A nanobody against the glycine cleavage system H protein

The target is a bacterial glycine cleavage system H protein, the small lipoyl carrier that shuttles intermediates between the enzymes that break down glycine. The site spans helices, strands and loops, mixing acidic side chains with exposed backbone and small hydrophobic patches. All structures and binding outcomes described here are computed predictions, and none has been measured.

Target sequence: MKFTDSHEWIEIESNQTGIVGVSIFAQKELGDVVYVELPTIGKQVNEGQEVAVLESTKAAADVYSPVSGTIIAVNEMLNKAPELINQSPEKDGWIFKIGLSNPAELDLLMDSTEYQAMLNGA

Starting nanobody: DVQLVESGGGLVQPGGSLRLSCVASGFTFRHNMMGWVRQAPGKGLEWVSEIRSRGHTFYADSVKGRFAISRDNAKNTLYLQMNRLKPEDTAVYYCARGEFKRLSVEYAGQGTQVTVSS

Both chains are numbered sequentially, without an antibody numbering scheme.

At the start, nanobody M33 and S53 hydrogen-bond to target D5, and nanobody R52 lies against target Y64. Nanobody R54 and H56 converge on target E47, while nanobody H31 rests on target M110 and E114. In CDR3, F100 meets target H7 and the helical stretch around F25. Every substitution is in the nanobody, and each design is built on the current lead and compared with it.

The first design makes N32R in CDR1, where the asparagine only grazes target D5 and M118. The modelled interface improves, and this becomes the current lead. The arginine lies along target M118 and hydrogen-bonds to its backbone, while nanobody K101 gains contact with target A61. The longer side chain probably spans a gap that asparagine cannot.

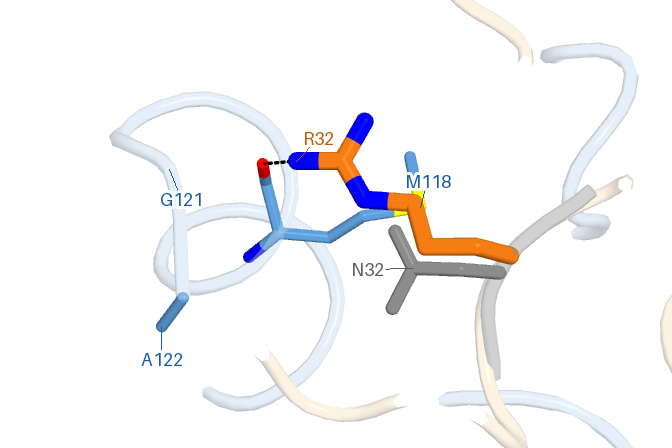
N32R near target M118, G121 and A122, with the old side chain gray, the new one orange and target residues blue. Each close-up shows one of several predicted models, with close polar atoms joined by dashes; the text counts only contacts that most of the models share.

Next come F27Y, E99R and F100L together. F27 brushes target G121 and A122, E99 has no steady partner, and F100 contacts target H7, F25, A26, E29 and L30. The calculation disfavors the combination, and it is dropped. No reliable pose emerges. Losing the aromatic ring at 100 is a plausible cause, but the three effects cannot be separated.

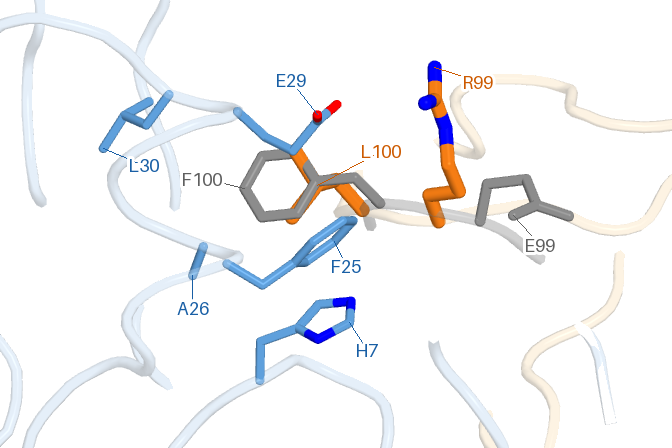
F100L and E99R with target H7, F25, A26, E29 and L30.

Another design pairs E99Y with F100W, again replacing the unengaged glutamate and the ring that sits between target H7 and the helix. The predicted effect is positive, and both substitutions are kept. Tryptophan covers the same residues as phenylalanine, and Y99 now leans on target F25. Added aromatic packing may help, as may removing an acid near target E29, though neither substitution can claim the gain alone.

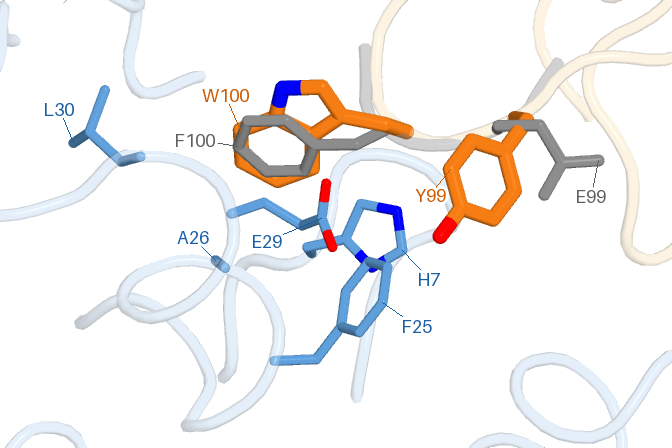
F100W and E99Y beside target H7, F25, A26, E29 and L30.

R52S shortens a CDR2 arginine that, in the current lead, rests against target D5. The modelled interface deteriorates sharply, so arginine stays. The variant cannot be placed with confidence. Serine presumably lacks both the reach and the positive charge that suit this acidic loop.

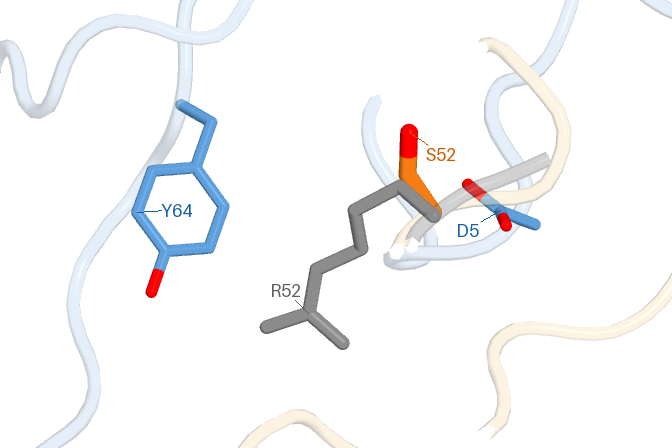
R52S with target D5 and Y64.

E106D trims a residue toward the end of CDR3 that makes no lasting contact with the target. The calculation favors it, and it joins the current lead. The aspartate has no steady partner either. Elsewhere, nanobody M33 settles against target D5, and Y99 trades its packing on target F25 for a backbone hydrogen bond to target H7. A shift in loop conformation is possible, but the contacts offer no direct explanation.

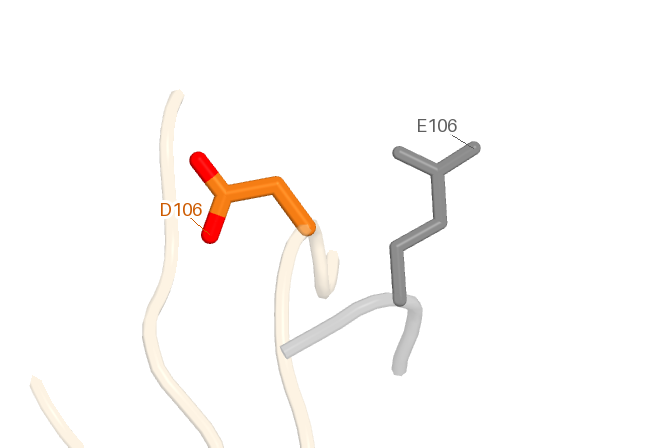
E106D, with the old binder laid onto the new pose and no target residue close enough to draw.

W100R puts a charged side chain in place of the indole touching target H7, F25, A26, E29 and L30. The predicted effect is strongly negative, and tryptophan is retained. There is no dependable pose to inspect. Although target E29 could in principle pair with arginine, this patch seems to need a broad, mostly nonpolar face.

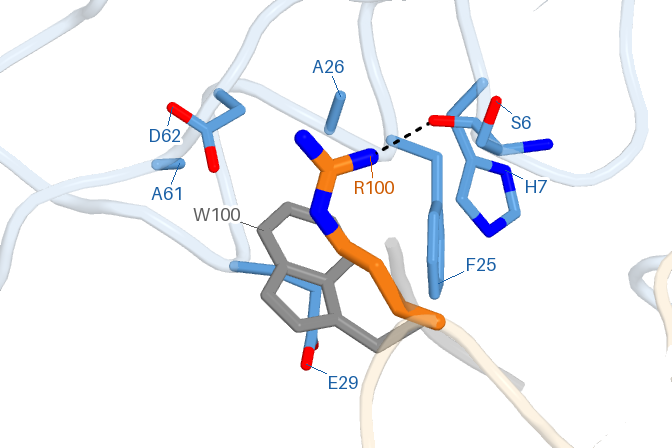
W100R among target S6, H7, F25, A26, E29, A61 and D62.

W100F with K101A changes that same indole and its neighbor. The lysine hydrogen-bonds to the backbone of target S6 and D62, contacts target S6 and A61, and forms a salt bridge with target E8. This design is disfavored by the calculation and set aside. Alanine keeps none of those interactions. Contact with target F25 passes from position 100 to Y99, and nanobody R54 loses target L108. The missing lysine bonds are the likeliest cost, although the smaller ring may contribute.

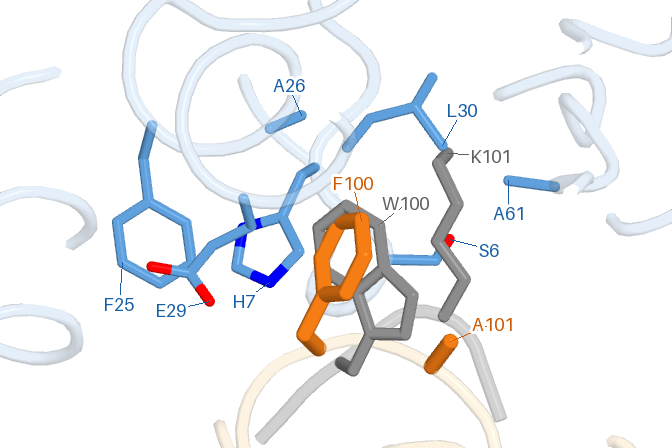
W100F and K101A with target S6, H7, F25, A26, E29, L30 and A61.

F27L and S53V alter a ring at the fringe of target G121 and A122 and a serine that bonds to target D5 through both backbone and side chain. The calculation strongly disfavors the pair, and neither is kept. The pose becomes uncertain. Valine has no hydroxyl to offer the aspartate and its branch may crowd it, but F27L could also disturb the shape of CDR1.

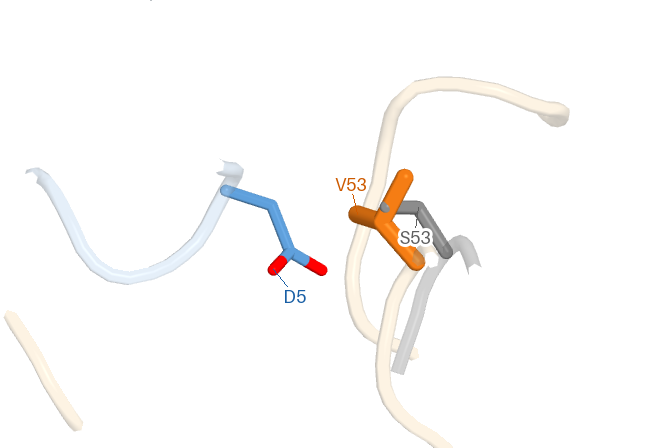
S53V beside target D5, with the variant laid onto the earlier design's pose.

Y99E restores the original glutamate at a position whose backbone now bonds to target H7. The modelled interface deteriorates greatly, leaving tyrosine in place. No trustworthy pose results. Since glutamate could make the same backbone bond, the cause probably lies in loop shape or repulsion from target E29. The starting design accommodates E99, so the size of the penalty may depend on the surrounding substitutions.

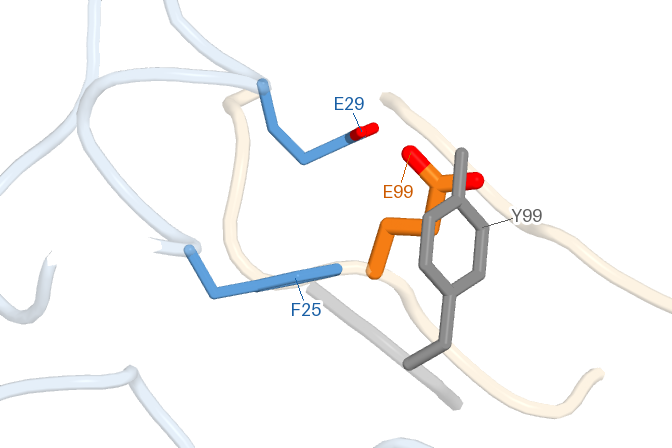
Y99E near target F25 and E29.

The next design combines W100F, K101Q and V105I. The tryptophan covers target H7 and the adjacent helix, the lysine engages target S6, E8, A61 and D62, and the valine has no stable contact. The predicted effect is positive, and all three pass into the current lead. F100 touches target H7, A26 and E29, Y99 regains target F25, and I105 remains unengaged. Q101 fits against target A61 and D62 and preserves the hydrogen bond to the D62 backbone. Because W100F is also in the disfavored alanine design, the difference between the two lies with Q101, I105 or both; the contacts point toward glutamine.

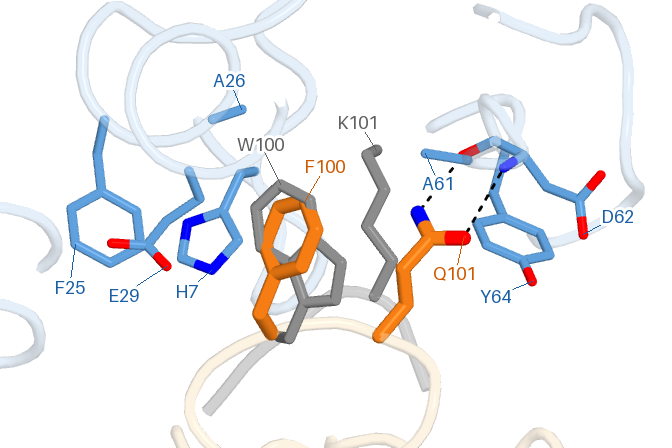
W100F and K101Q with target H7, F25, A26, E29, A61, D62 and Y64.

R52L, R54H and F100L are then introduced together. R52 contacts target D5 and Y64, and F100 contacts target H7, A26 and E29. R54 forms a salt bridge with target E47, bonds to the backbone of target P66 and lies across target L108 and L109. The calculation heavily disfavors this design, and the current lead stands. With no credible pose, blame is hard to assign, but removing two positive charges and a ring probably weakens several anchors at once.

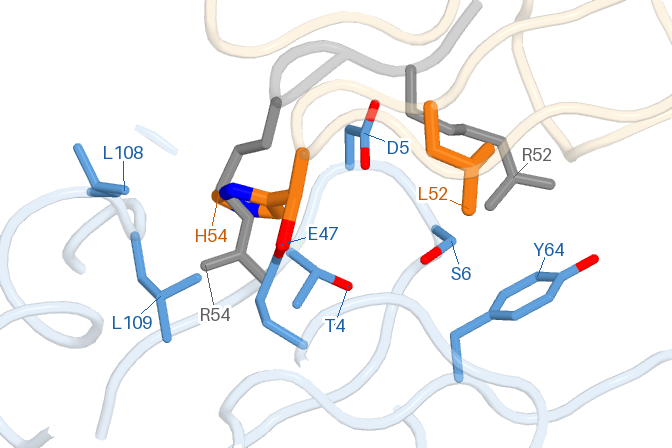
R54H and R52L with target D5, E47, Y64, L108 and L109 among the residues drawn.

F100Y adds a hydroxyl to the ring lying against target H7, A26 and E29. The predicted effect is about neutral, and phenylalanine stays. Tyrosine touches the same residues, while nanobody Q101 loses its packing against target D62. The ring appears to do the work, with little to gain from the hydroxyl.

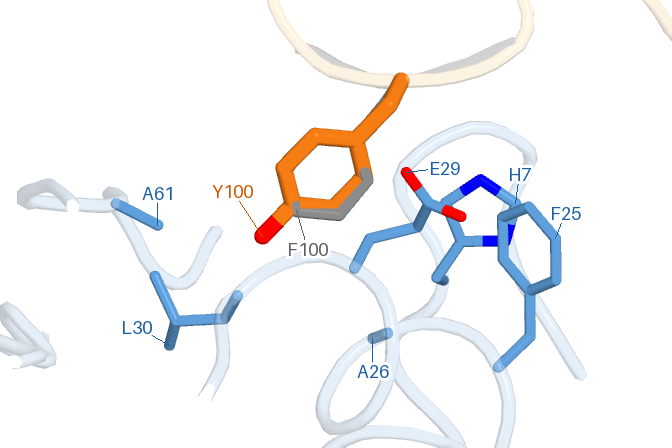
F100Y beside target H7, F25, A26, E29, L30 and A61.

R54G removes the side chain that reaches target E47, P66, L108 and L109. The modelled interface deteriorates severely, and the substitution is discarded. Glycine holds no steady contact, and a new hydrogen bond from nanobody R52 to target S6 does not compensate. Arginine likely suits this spot because its charged tip serves the glutamate and backbone while its long stem offers packing for the leucines. Glycine may also loosen CDR2.

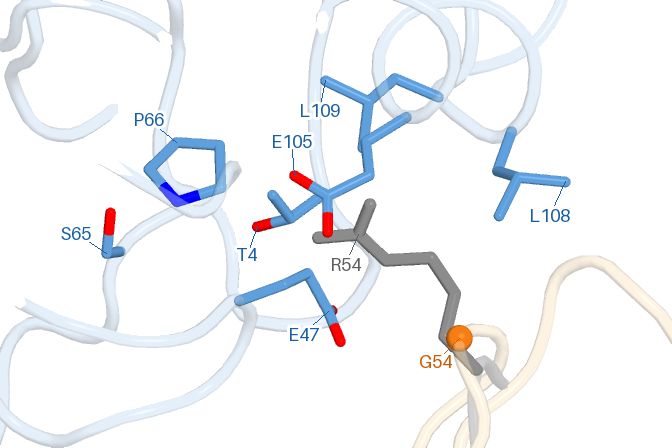
R54G with target T4, E47, S65, P66, E105, L108 and L109.

Q101I replaces the glutamine that contacts target A61 and D62 and bonds to the latter's backbone. The predicted effect is negative, so glutamine remains. Isoleucine only skims target A59 and A61, and nanobody F100 loses target H7 while picking up L30. As with alanine, a side chain unable to donate a hydrogen bond seems poorly matched to this strand.

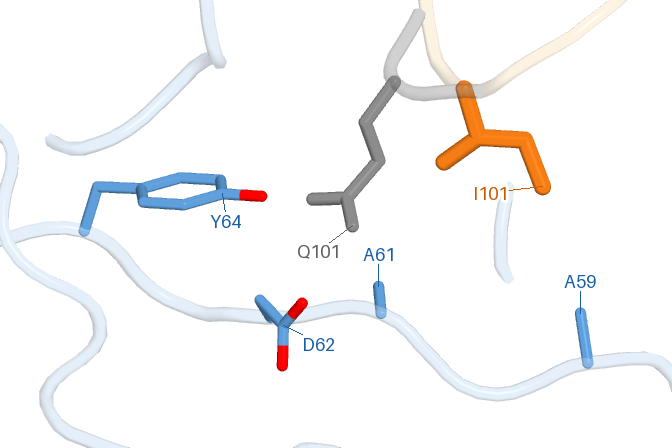
Q101I near target A59, A61, D62 and Y64.

R32N, S53N and R54Q place amides at three positions: R32 holds target M118, S53 bonds to target D5, and R54 spans target E47, P66, L108 and L109. The calculation disfavors the set, and none is carried forward. N32 makes only glancing contact, N53 keeps its packing and backbone bond to target D5 but loses the side-chain bond, and Q54 retains only target L108. Nanobody Y99 gains contact with target E29. Each position gives up a polar interaction, so the cost may well be shared.

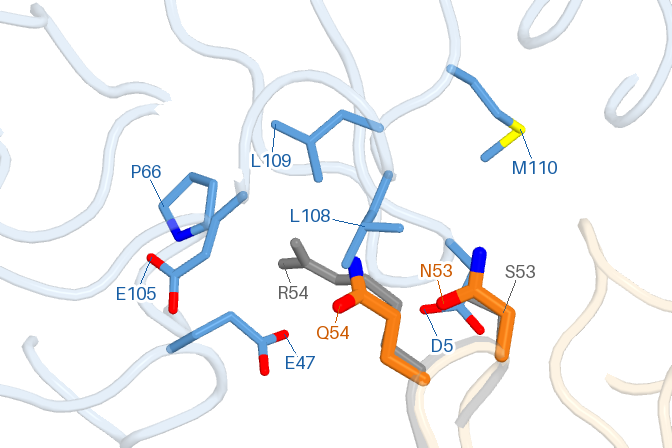
R54Q and S53N with target D5, E47, P66, E105, L108, L109 and M110.

S53Y puts a large ring where serine hydrogen-bonds to target D5. The modelled interface deteriorates, and serine is kept. Tyrosine touches target T4, D5 and M110 and preserves the backbone bond, and nanobody R52 gains a hydrogen bond to target Y64. The side-chain bond to target D5 is lost, however, as it is with asparagine, suggesting that a well-placed hydroxyl matters more here than extra packing.

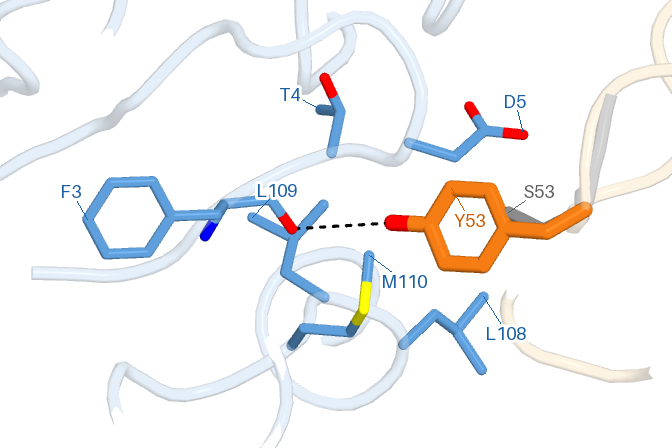
S53Y among target F3, T4, D5, L108, L109 and M110.

The best design overall is the one that introduces Q101 and I105. It differs from the start by N32R, E99Y, K101Q, V105I and E106D, with position 100 back at phenylalanine. The calculation favors it over the starting nanobody by a large margin and predicts its interface with confidence.

Final nanobody: DVQLVESGGGLVQPGGSLRLSCVASGFTFRHRMMGWVRQAPGKGLEWVSEIRSRGHTFYADSVKGRFAISRDNAKNTLYLQMNRLKPEDTAVYYCARGYFQRLSIDYAGQGTQVTVSS

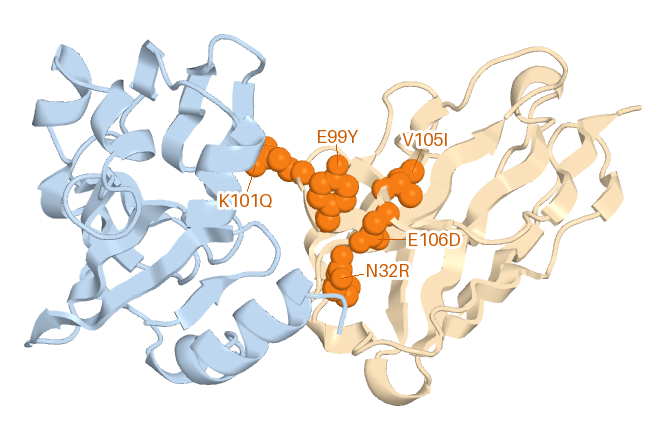
The whole final complex, with the target pale blue, the binder pale orange and side chains that differ from the start as orange spheres.

For this target, the predictions favor a CDR2 that complements the acidic loops: arginine at 52 against target D5 and Y64, a small hydroxyl at 53 for target D5, and arginine at 54 to join target E47, the P66 backbone and the nearby leucines. In CDR1 they favor arginine at 32, long enough to reach the backbone of target M118. Nanobody H31, M33, H56 and F58 also make contacts, but their preferences are untested.

In CDR3, the predictions favor tyrosine at 99 beside target F25, an aromatic ring at 100 against target H7, A26 and E29, and a long hydrogen-bond donor such as glutamine at 101 for the backbone of target D62. Phenylalanine, tyrosine and tryptophan all appear acceptable at 100. Aspartate is preferred to glutamate at 106 despite having no steady contact, while the contribution of I105 is unresolved. The predictions argue against shortening the CDR2 arginines, adding bulk at 53, placing an acid at 99, giving up the ring at 100 or making 101 nonpolar.